Researcher: The target is the plasmid stabilization system protein ParE from Rhodospirillales, and the binder is an 86-residue minibinder.

Target sequence: MPPRYRLTDAAAADVERVLRHTAATFGPAQRDRYAALLERAAEALADNPRRPGALARPDLPGGLFSFRLDRVAGRRGAAAHVLYYRVLKTDEATVLIVRVLHEHMEPGLHVSGLMAEDAD

Starting design: DEEEYSPFSLLSKKEKRKNVKRWKKEARKLAGKEGEEDEDDEKSRALVAIYLYKNMKKNGVPEEERKFLLKSLMRFVRSVEEEEKQ

In silico complex, binder last:
Amino acid sequence: MPPRYRLTDAAAADVERVLRHTAATFGPAQRDRYAALLERAAEALADNPRRPGALARPDLPGGLFSFRLDRVAGRRGAAAHVLYYRVLKTDEATVLIVRVLHEHMEPGLHVSGLMAEDAD
Amino acid sequence: DEEEYSPFSLLSKKEKRKNVKRWKKEARKLAGKEGEEDEDDEKSRALVAIYLYKNMKKNGVPEEERKFLLKSLMRFVRSVEEEEKQ
Repeated sequence: MPPRYRLTDAAAADVERVLRHTAATFGPAQRDRYAALLERAAEALADNPRRPGALARPDLPGGLFSFRLDRVAGRRGAAAHVLYYRVLKTDEATVLIVRVLHEHMEPGLHVSGLMAEDAD
Repeated sequence: DEEEYSPFSLLSKKEKRKNVKRWKKEARKLAGKEGEEDEDDEKSRALVAIYLYKNMKKNGVPEEERKFLLKSLMRFVRSVEEEEKQ
């Protein structure tokens, strides 16, 4: 089946940074495990964008949702990142992932400029 | 009362020990102390913190994330050390 999710350039850069640091700190096996976890989360959101654990974020511009990566890891605290995404109205993809940020970062600082592109 | 982030959560206990041992070795190397024996735990952890922070910077971890990530990693270093004493 074709992929039902997309990443913005910013989200792709986020993932690249996360995986690069993970490989350098914990080794390639852990990077591969974390990459698989990110893919599982993205696919889970594409399958059901409003699945348990998905939180509407009306405090953020652009109609965003958040989803903690540890929700697909089988254990709370197993992963530190949060996916921020929009639900799309197209047949090409169900979900657009706009950022992948550490849970302690302030998402409003990182998403405001990206959502201006969709203000039409 | 939130659960703490665990950067080792996908690793086995053996893998966790292996990584902490490697970080300590690399930290001593960075400090010019490779091959030196015994430092106390506090000094060893300080060297590891320096190594991990430099590694974060080198690998593009955003500045605002580094302190939180470092805190989490050092918590796990202490946890692994505590388990080894049992």

How does this design sit on ParE?

Modeller: All structures and outcomes here are computed predictions, untested by experiment. The binder's N-terminal loop lies along target Gly77, Ala78 and Ala80. Binder Phe8, Leu11, Asn19, Trp23 and Leu73 gather around target Phe26. From helix 1, Glu15 forms a salt bridge with target Arg33, while Arg22 and Trp23 hydrogen-bond to the backbone of target Thr25. Helix 2 meets target Arg20, His21 and Thr25, and helix 3 reaches target His102, His104, Met105 and His110.

Researcher: What does the first trial, N19F in binder helix 1, do?

Modeller: It ranks lower than the starting design, which remains the parent sequence. The ring keeps asparagine's contact with target Phe26 and adds target Gln30, but binder Pro62 loses target Met105. The larger side chain may shift how the binder sits.

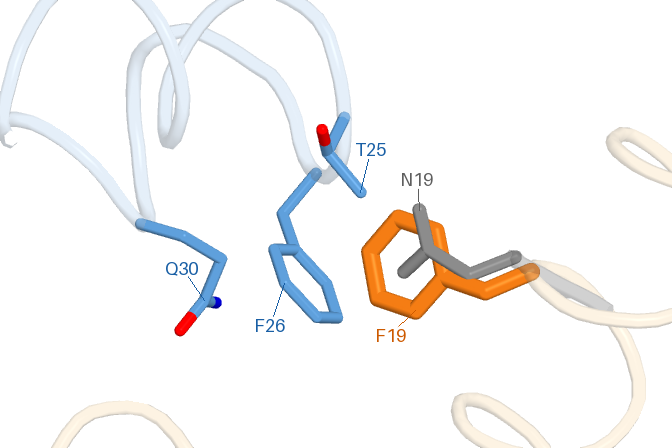
N19F beside target Thr25, Phe26 and Gln30, with the old side chain gray, the new one orange and target residues blue. Each close-up shows one of several predicted models, with close polar atoms joined by dashes; the discussion ignores those that don't recur across predictions.

Researcher: And E15Y, in the same helix?

Modeller: It is predicted to be very damaging and is dropped. Glutamate pairs with the positive charge of target Arg33, whereas the tyrosine variant cannot be placed reliably. Loss of that charge pairing is the likely cause.

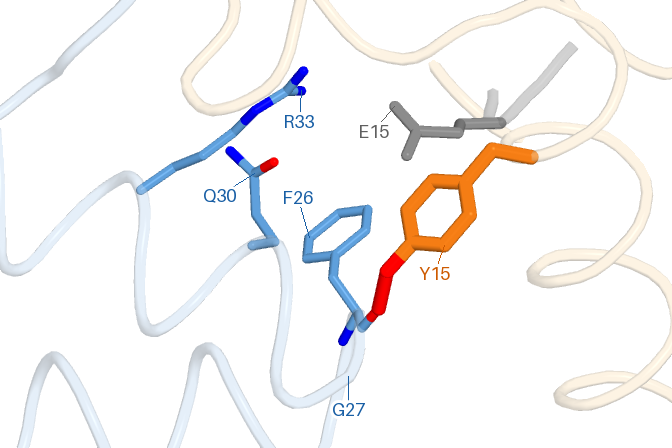
E15Y with target Phe26, Gln30 and Arg33.

Researcher: What about F8N+L69A, in the N-terminal loop and helix 3?

Modeller: The modelled interface improves, and this becomes the parent sequence. Binder Phe8 rests on target Phe26 and binder Leu69 on target His21, yet neither smaller replacement holds a steady target contact. The contacts don't explain the gain, and neither mutation can be credited alone.

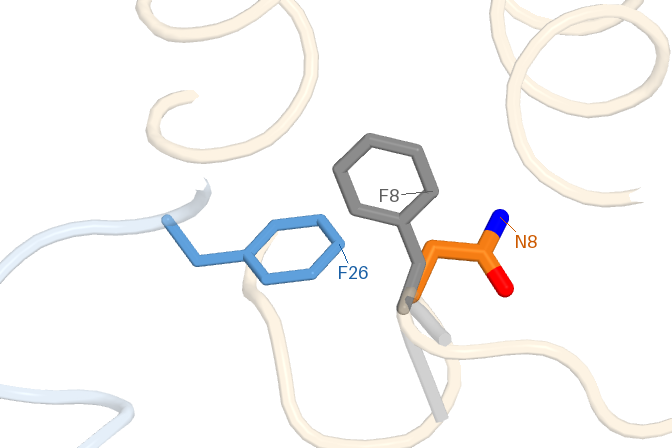
F8N next to target Phe26.

Researcher: How does W23L+N55A, in helices 1 and 2, compare?

Modeller: It ranks far lower and is discarded. In the parent, Trp23 lies against target Thr25 and Phe26 and hydrogen-bonds to the former's backbone, while Asn55 grazes target Ala24 and Thr25. Neither new side chain can form hydrogen bonds, and the variant has no dependable placement. This trial can't say which change matters.

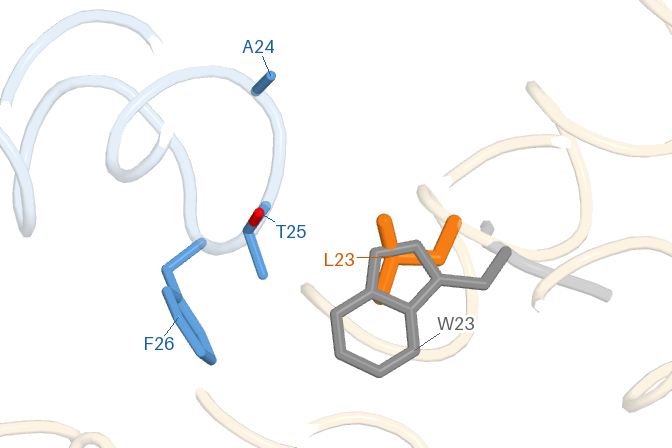
W23L with target Ala24, Thr25 and Phe26.

Researcher: What happens with L10K in the N-terminal loop?

Modeller: By the model it is less likely to bind, so leucine stays. Leu10 sits against target Gln30, which lysine only brushes, although binder Pro7 gains contact with target Tyr34. A positive charge may be unwelcome near the target's arginines.

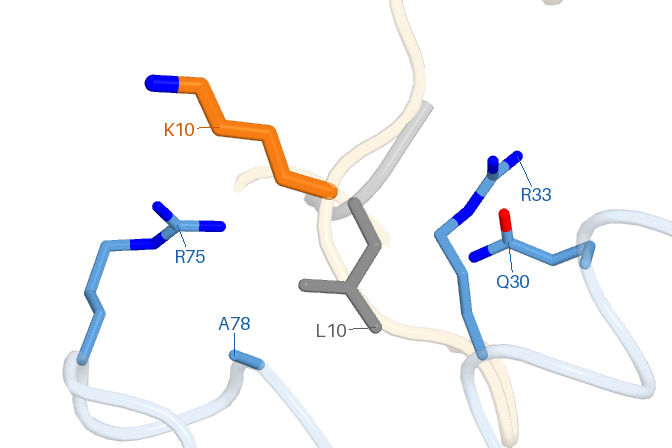
L10K among target Gln30, Arg33, Arg75 and Ala78.

Researcher: And M56A, in helix 2?

Modeller: It is predicted to be harmless, with no clear gain, so the parent keeps methionine. Both side chains contact target His21, suggesting that this spot doesn't need a long one.

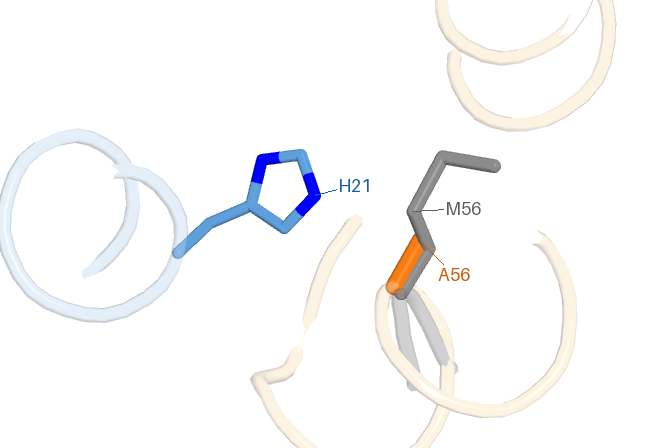
M56A beside target His21.

Researcher: How does E15K+F68H, in helices 1 and 3, fare?

Modeller: The modelled interface deteriorates sharply, and the pair is rejected. The parent's Glu15 pairs with target Arg33 and its Phe68 leans on target His104, while the variant finds no convincing position. Lysine would face a like charge, a plausible cause given E15Y, though the histidine may contribute.

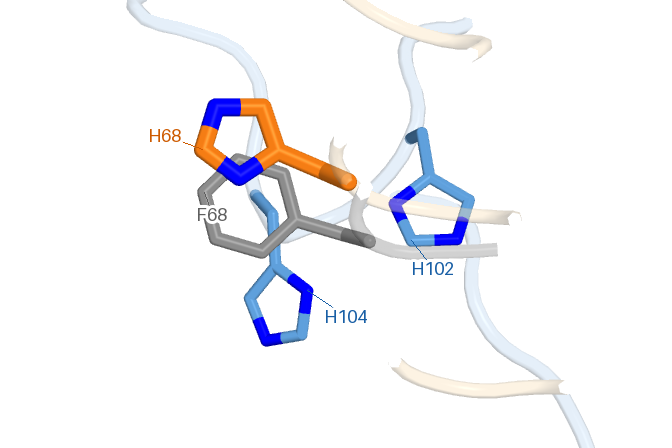
F68H with target His102 and His104.

Researcher: What of R22L+L73F, also in helices 1 and 3?

Modeller: This pair is predicted to be very harmful and isn't kept. Binder Arg22 hydrogen-bonds to the backbone of target Thr25, and binder Leu73 fits against target Thr25 and Phe26. Leucine cannot supply that bond and phenylalanine may crowd the site, but the variant's position is too uncertain to confirm either idea.

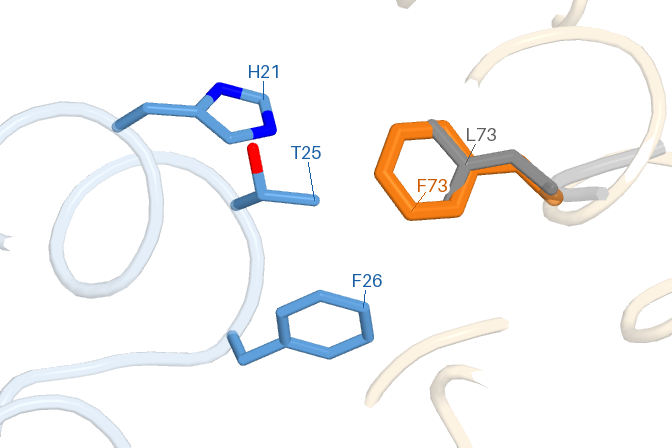
L73F with target His21, Thr25 and Phe26.

Researcher: And P7F+R22K, in the N-terminal loop and helix 1?

Modeller: It ranks lower, leaving the parent unchanged. Pro7 has no stable partner, while Phe7 reaches target Phe26 and Tyr34. However, Lys22 loses arginine's bond to the target Thr25 backbone and merely skims target Ala24. Arginine's reach and bonding geometry may matter beyond its charge, though the effects aren't separated.

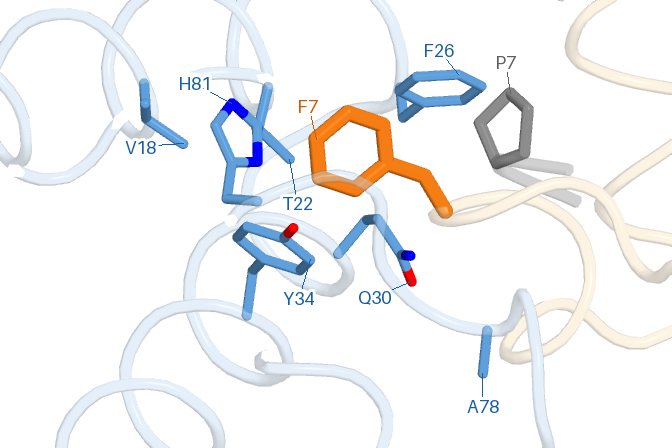
P7F among target Thr22, Phe26, Gln30 and Tyr34.

Researcher: What does Y5T+E15A do in those same segments?

Modeller: It makes binding much less likely, by the model, and is set aside. Binder position 5 only brushes target Gly77 and Glu103 with either residue, while Ala15 loses the salt bridge to target Arg33. Binder Ser9 gains a hydrogen bond to the target Gly77 backbone, evidently without compensating. Losing Glu15 is again the main suspect.

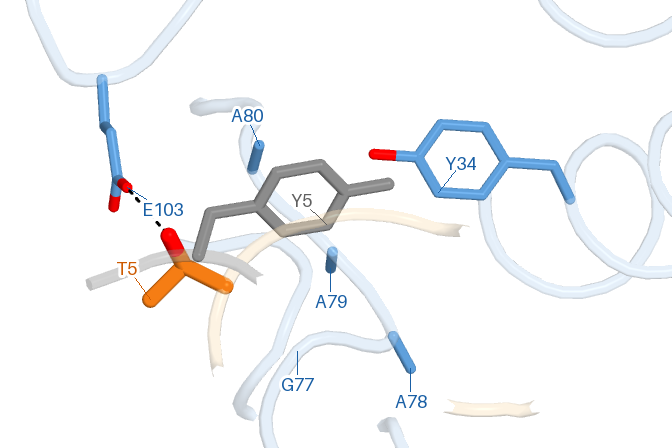
Y5T with target Gly77, Ala80 and Glu103.

Researcher: How about P7G+E65A, in the N-terminal loop and helix 3?

Modeller: The pair is predicted to be advantageous and joins the parent sequence. Gly7 lightly touches target Ala78, where proline has no lasting contact, and Ala65 retains glutamate's contacts with target His102 and Met105. Glycine may free the loop, or alanine may remove an unneeded charge, but the contacts don't settle it.

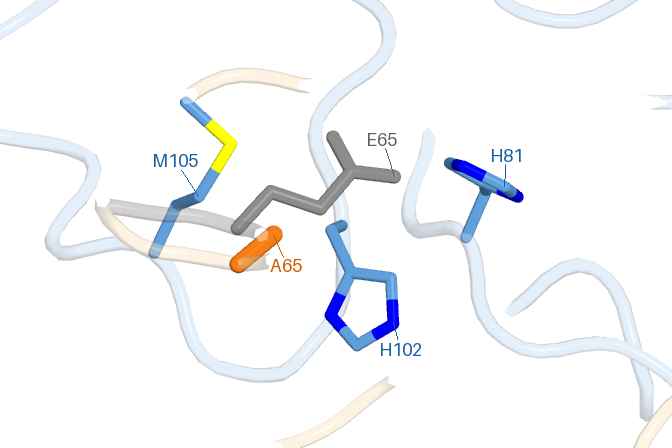
E65A with target His81, His102 and Met105.

Researcher: What comes of S6Q+F68T, in the same regions?

Modeller: It ranks below the new parent and is dropped. Unlike the unengaged Ser6, Gln6 nestles among target His21, Thr22, Phe26 and Tyr34, with hydrogen bonds to target Val18, Thr22, Gln30 and His81. Thr68 keeps contact with target His104, hydrogen-bonds to it and reaches target His102. Binder Glu4 gains a salt bridge to target Arg75, but binder Glu64 loses its bond to the target Glu106 backbone. These mostly richer contacts don't explain the decline.

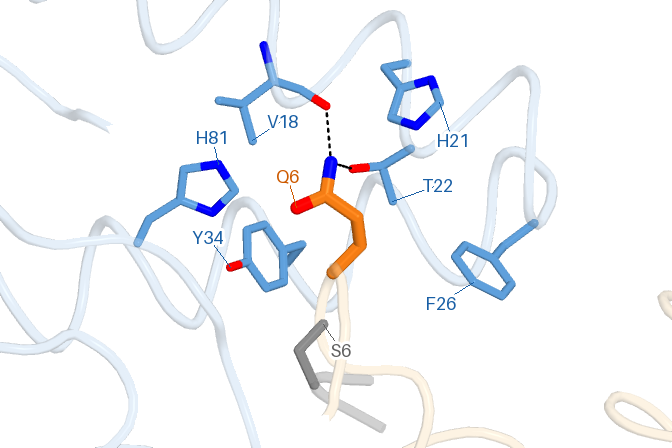
S6Q with target Val18, Thr22, Phe26 and His81, the old binder laid onto the new pose.

Researcher: And L10P, in the N-terminal loop?

Modeller: The modelled interface deteriorates greatly, so Leu10 remains. Here leucine only skims target Gln30, Arg33, Leu37 and Ala78, yet the proline variant has no trustworthy placement. Proline restricts the backbone and lacks an amide hydrogen, so it may disturb the loop's shape.

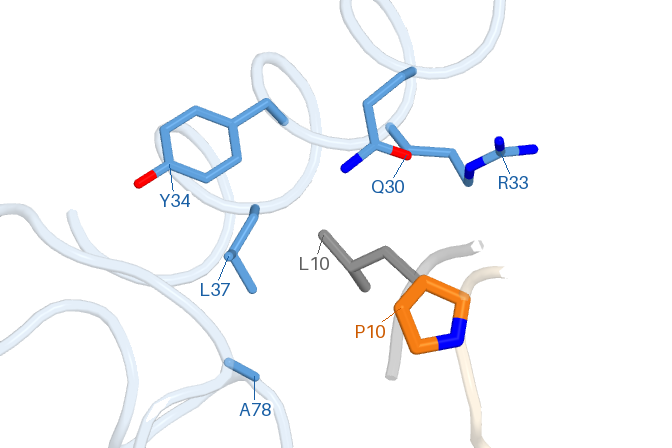
L10P with target Gln30, Arg33, Leu37 and Ala78, the variant laid onto the earlier design's pose.

Researcher: What about S9R+G60S, in that loop and the one after helix 2?

Modeller: It is predicted to be harmful and isn't adopted. Ser9 grazes target Arg75 and Ala78, and Arg9 only the former. Ser60 turns glycine's faint contacts into packing with target Arg17 and a hydrogen bond to target Arg20. Charge repulsion at binder position 9 or lost flexibility at 60 could outweigh that.

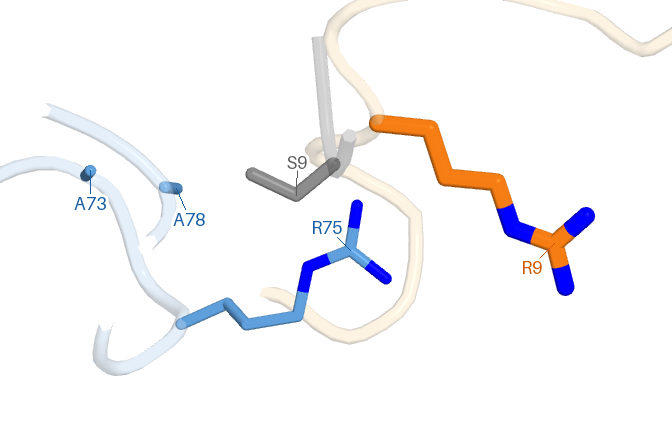
S9R near target Ala73, Arg75 and Ala78.

Researcher: How does L11M, in the N-terminal loop, turn out?

Modeller: It ranks higher and is carried into the parent sequence. Leucine contacts target Phe26 and Gln30, and methionine keeps only the former. Elsewhere, binder Glu4 gains a backbone-to-backbone hydrogen bond with target Gly77, and binder Glu3 meets target Glu103 despite their like charges. The flexible, unbranched methionine may let the loop settle differently.

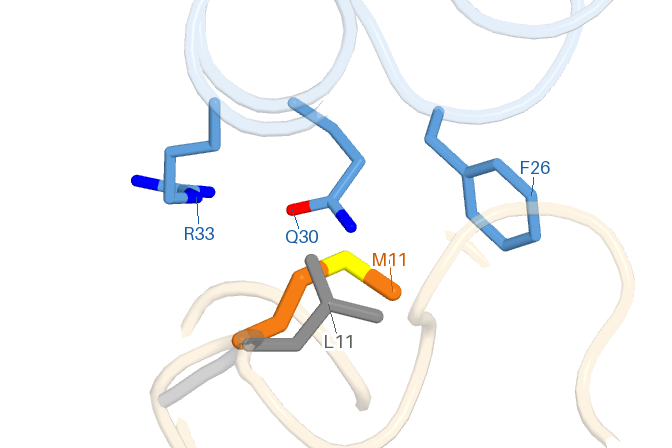
L11M with target Phe26, Gln30 and Arg33.

Researcher: And N8E, nearby?

Modeller: It is predicted to be tolerated, ranking about level, and Asn8 stays. In this parent asparagine does touch target Phe26, as does glutamate. Binder Met11 gains target Gln30, while binder Met56 loses target His21. Position 8 seems to accept a negative charge.

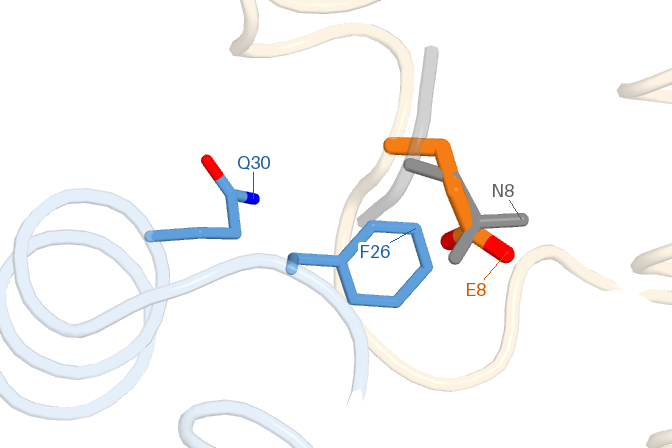
N8E beside target Phe26 and Gln30.

Researcher: What does S6L+F68S give, in the loop and helix 3?

Modeller: The ranking hardly moves, so the parent stands. Ser6 now hydrogen-bonds to target Thr22. Leucine gives up that bond, keeps the contacts with target Thr22, Phe26 and Gln30, and adds target Tyr34, as neighbouring loop contacts rearrange. Ser68 still meets target His104 and adds a hydrogen bond, so the binder's ring appears dispensable in this combination.

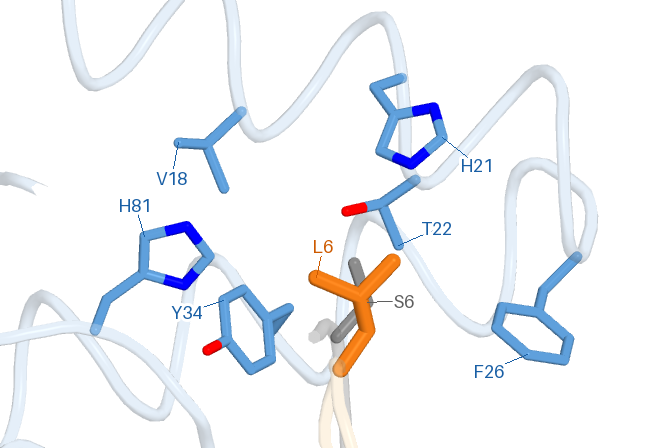
S6L among target Thr22, Phe26 and Tyr34.

Researcher: And N8M+W23L, in the loop and helix 1?

Modeller: By the model it is about as likely to bind, and it isn't carried forward. Met8 maintains contact with target Phe26. Leu23 loses tryptophan's hydrogen bond and only brushes target Thr25 and Phe26. Tryptophan is thus replaceable here, so the W23L+N55A result may reflect N55A, that combination or the different surrounding sequence.

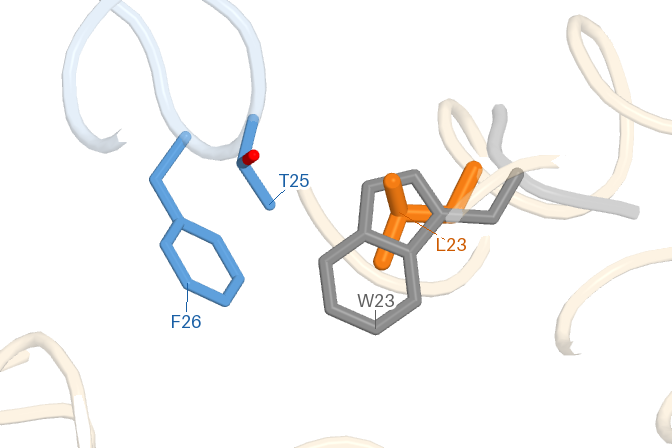
W23L beside target Thr25 and Phe26.

Researcher: What happens with N59T+E64L, in helices 2 and 3?

Modeller: It is predicted to be severely damaging and is rejected. Asn59 contacts target Arg20 and His21, bonding to the arginine through its own backbone, while threonine holds only the histidine, with a hydrogen bond. Leu64 loses glutamate's hydrogen bonds to target His110 and the target Glu106 backbone, and scarcely reaches target Met105. Binder Met56 also loses target His21. Lost polar anchoring at either position could be responsible.

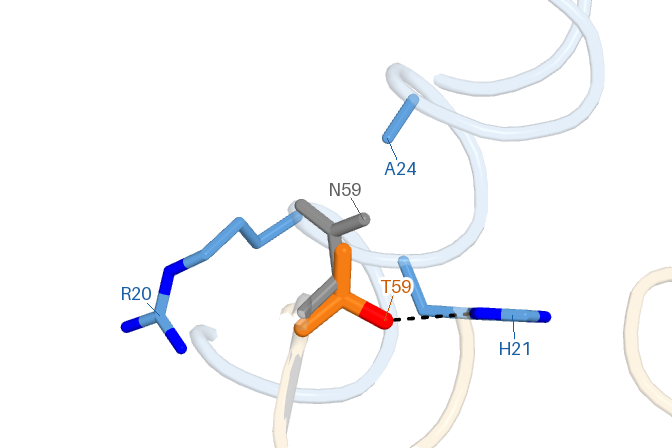
N59T with target Arg20, His21 and Ala24.

Researcher: Which design is best overall?

Modeller: The one carrying P7G+F8N+L11M+E65A+L69A. It ranks far higher than the start, and its interface is predicted with confidence.

Final design: DEEEYSGNSLMSKKEKRKNVKRWKKEARKLAGKEGEEDEDDEKSRALVAIYLYKNMKKNGVPEEARKFALKSLMRFVRSVEEEEKQ

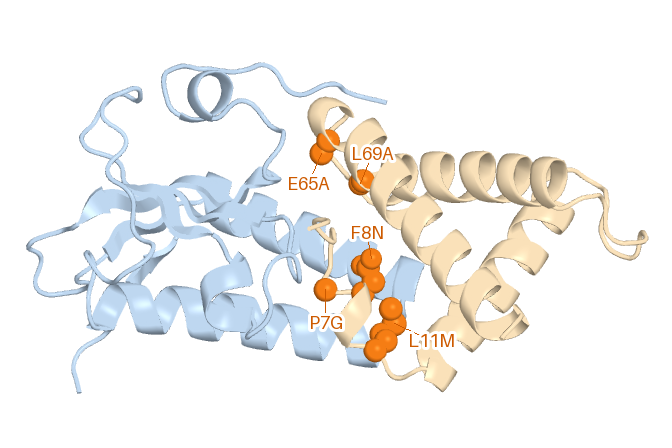
The final complex, with the target pale blue, the binder pale orange and side chains that differ from the start as orange spheres.

Researcher: So what does this target want from a binder?

Modeller: The predictions most consistently favor glutamate at binder position 15, facing target Arg33: every variant replacing it ranks far lower. Around target Phe26 they favor flexible, nonpolar Met11, and Asn19 over an aromatic ring. They also support keeping Arg22 to bond with the target Thr25 backbone, aliphatic Leu73 beside target Phe26, and polar Asn59 and Glu64 at target Arg20 and His110 respectively, although that evidence comes from paired mutations.

In the final model, the binder's N-terminal loop forms backbone hydrogen bonds with target Gln30, Tyr34, Gly77, Ala80 and His81. Small residues suit binder positions 7, 65 and 69 in the combinations tried, while positions 8 and 56 tolerate variety, and 6, 23 and 68 depend on context. The predictions argue against proline or lysine at position 10, possibly against arginine at 9, and against assuming that extra contacts make a better design.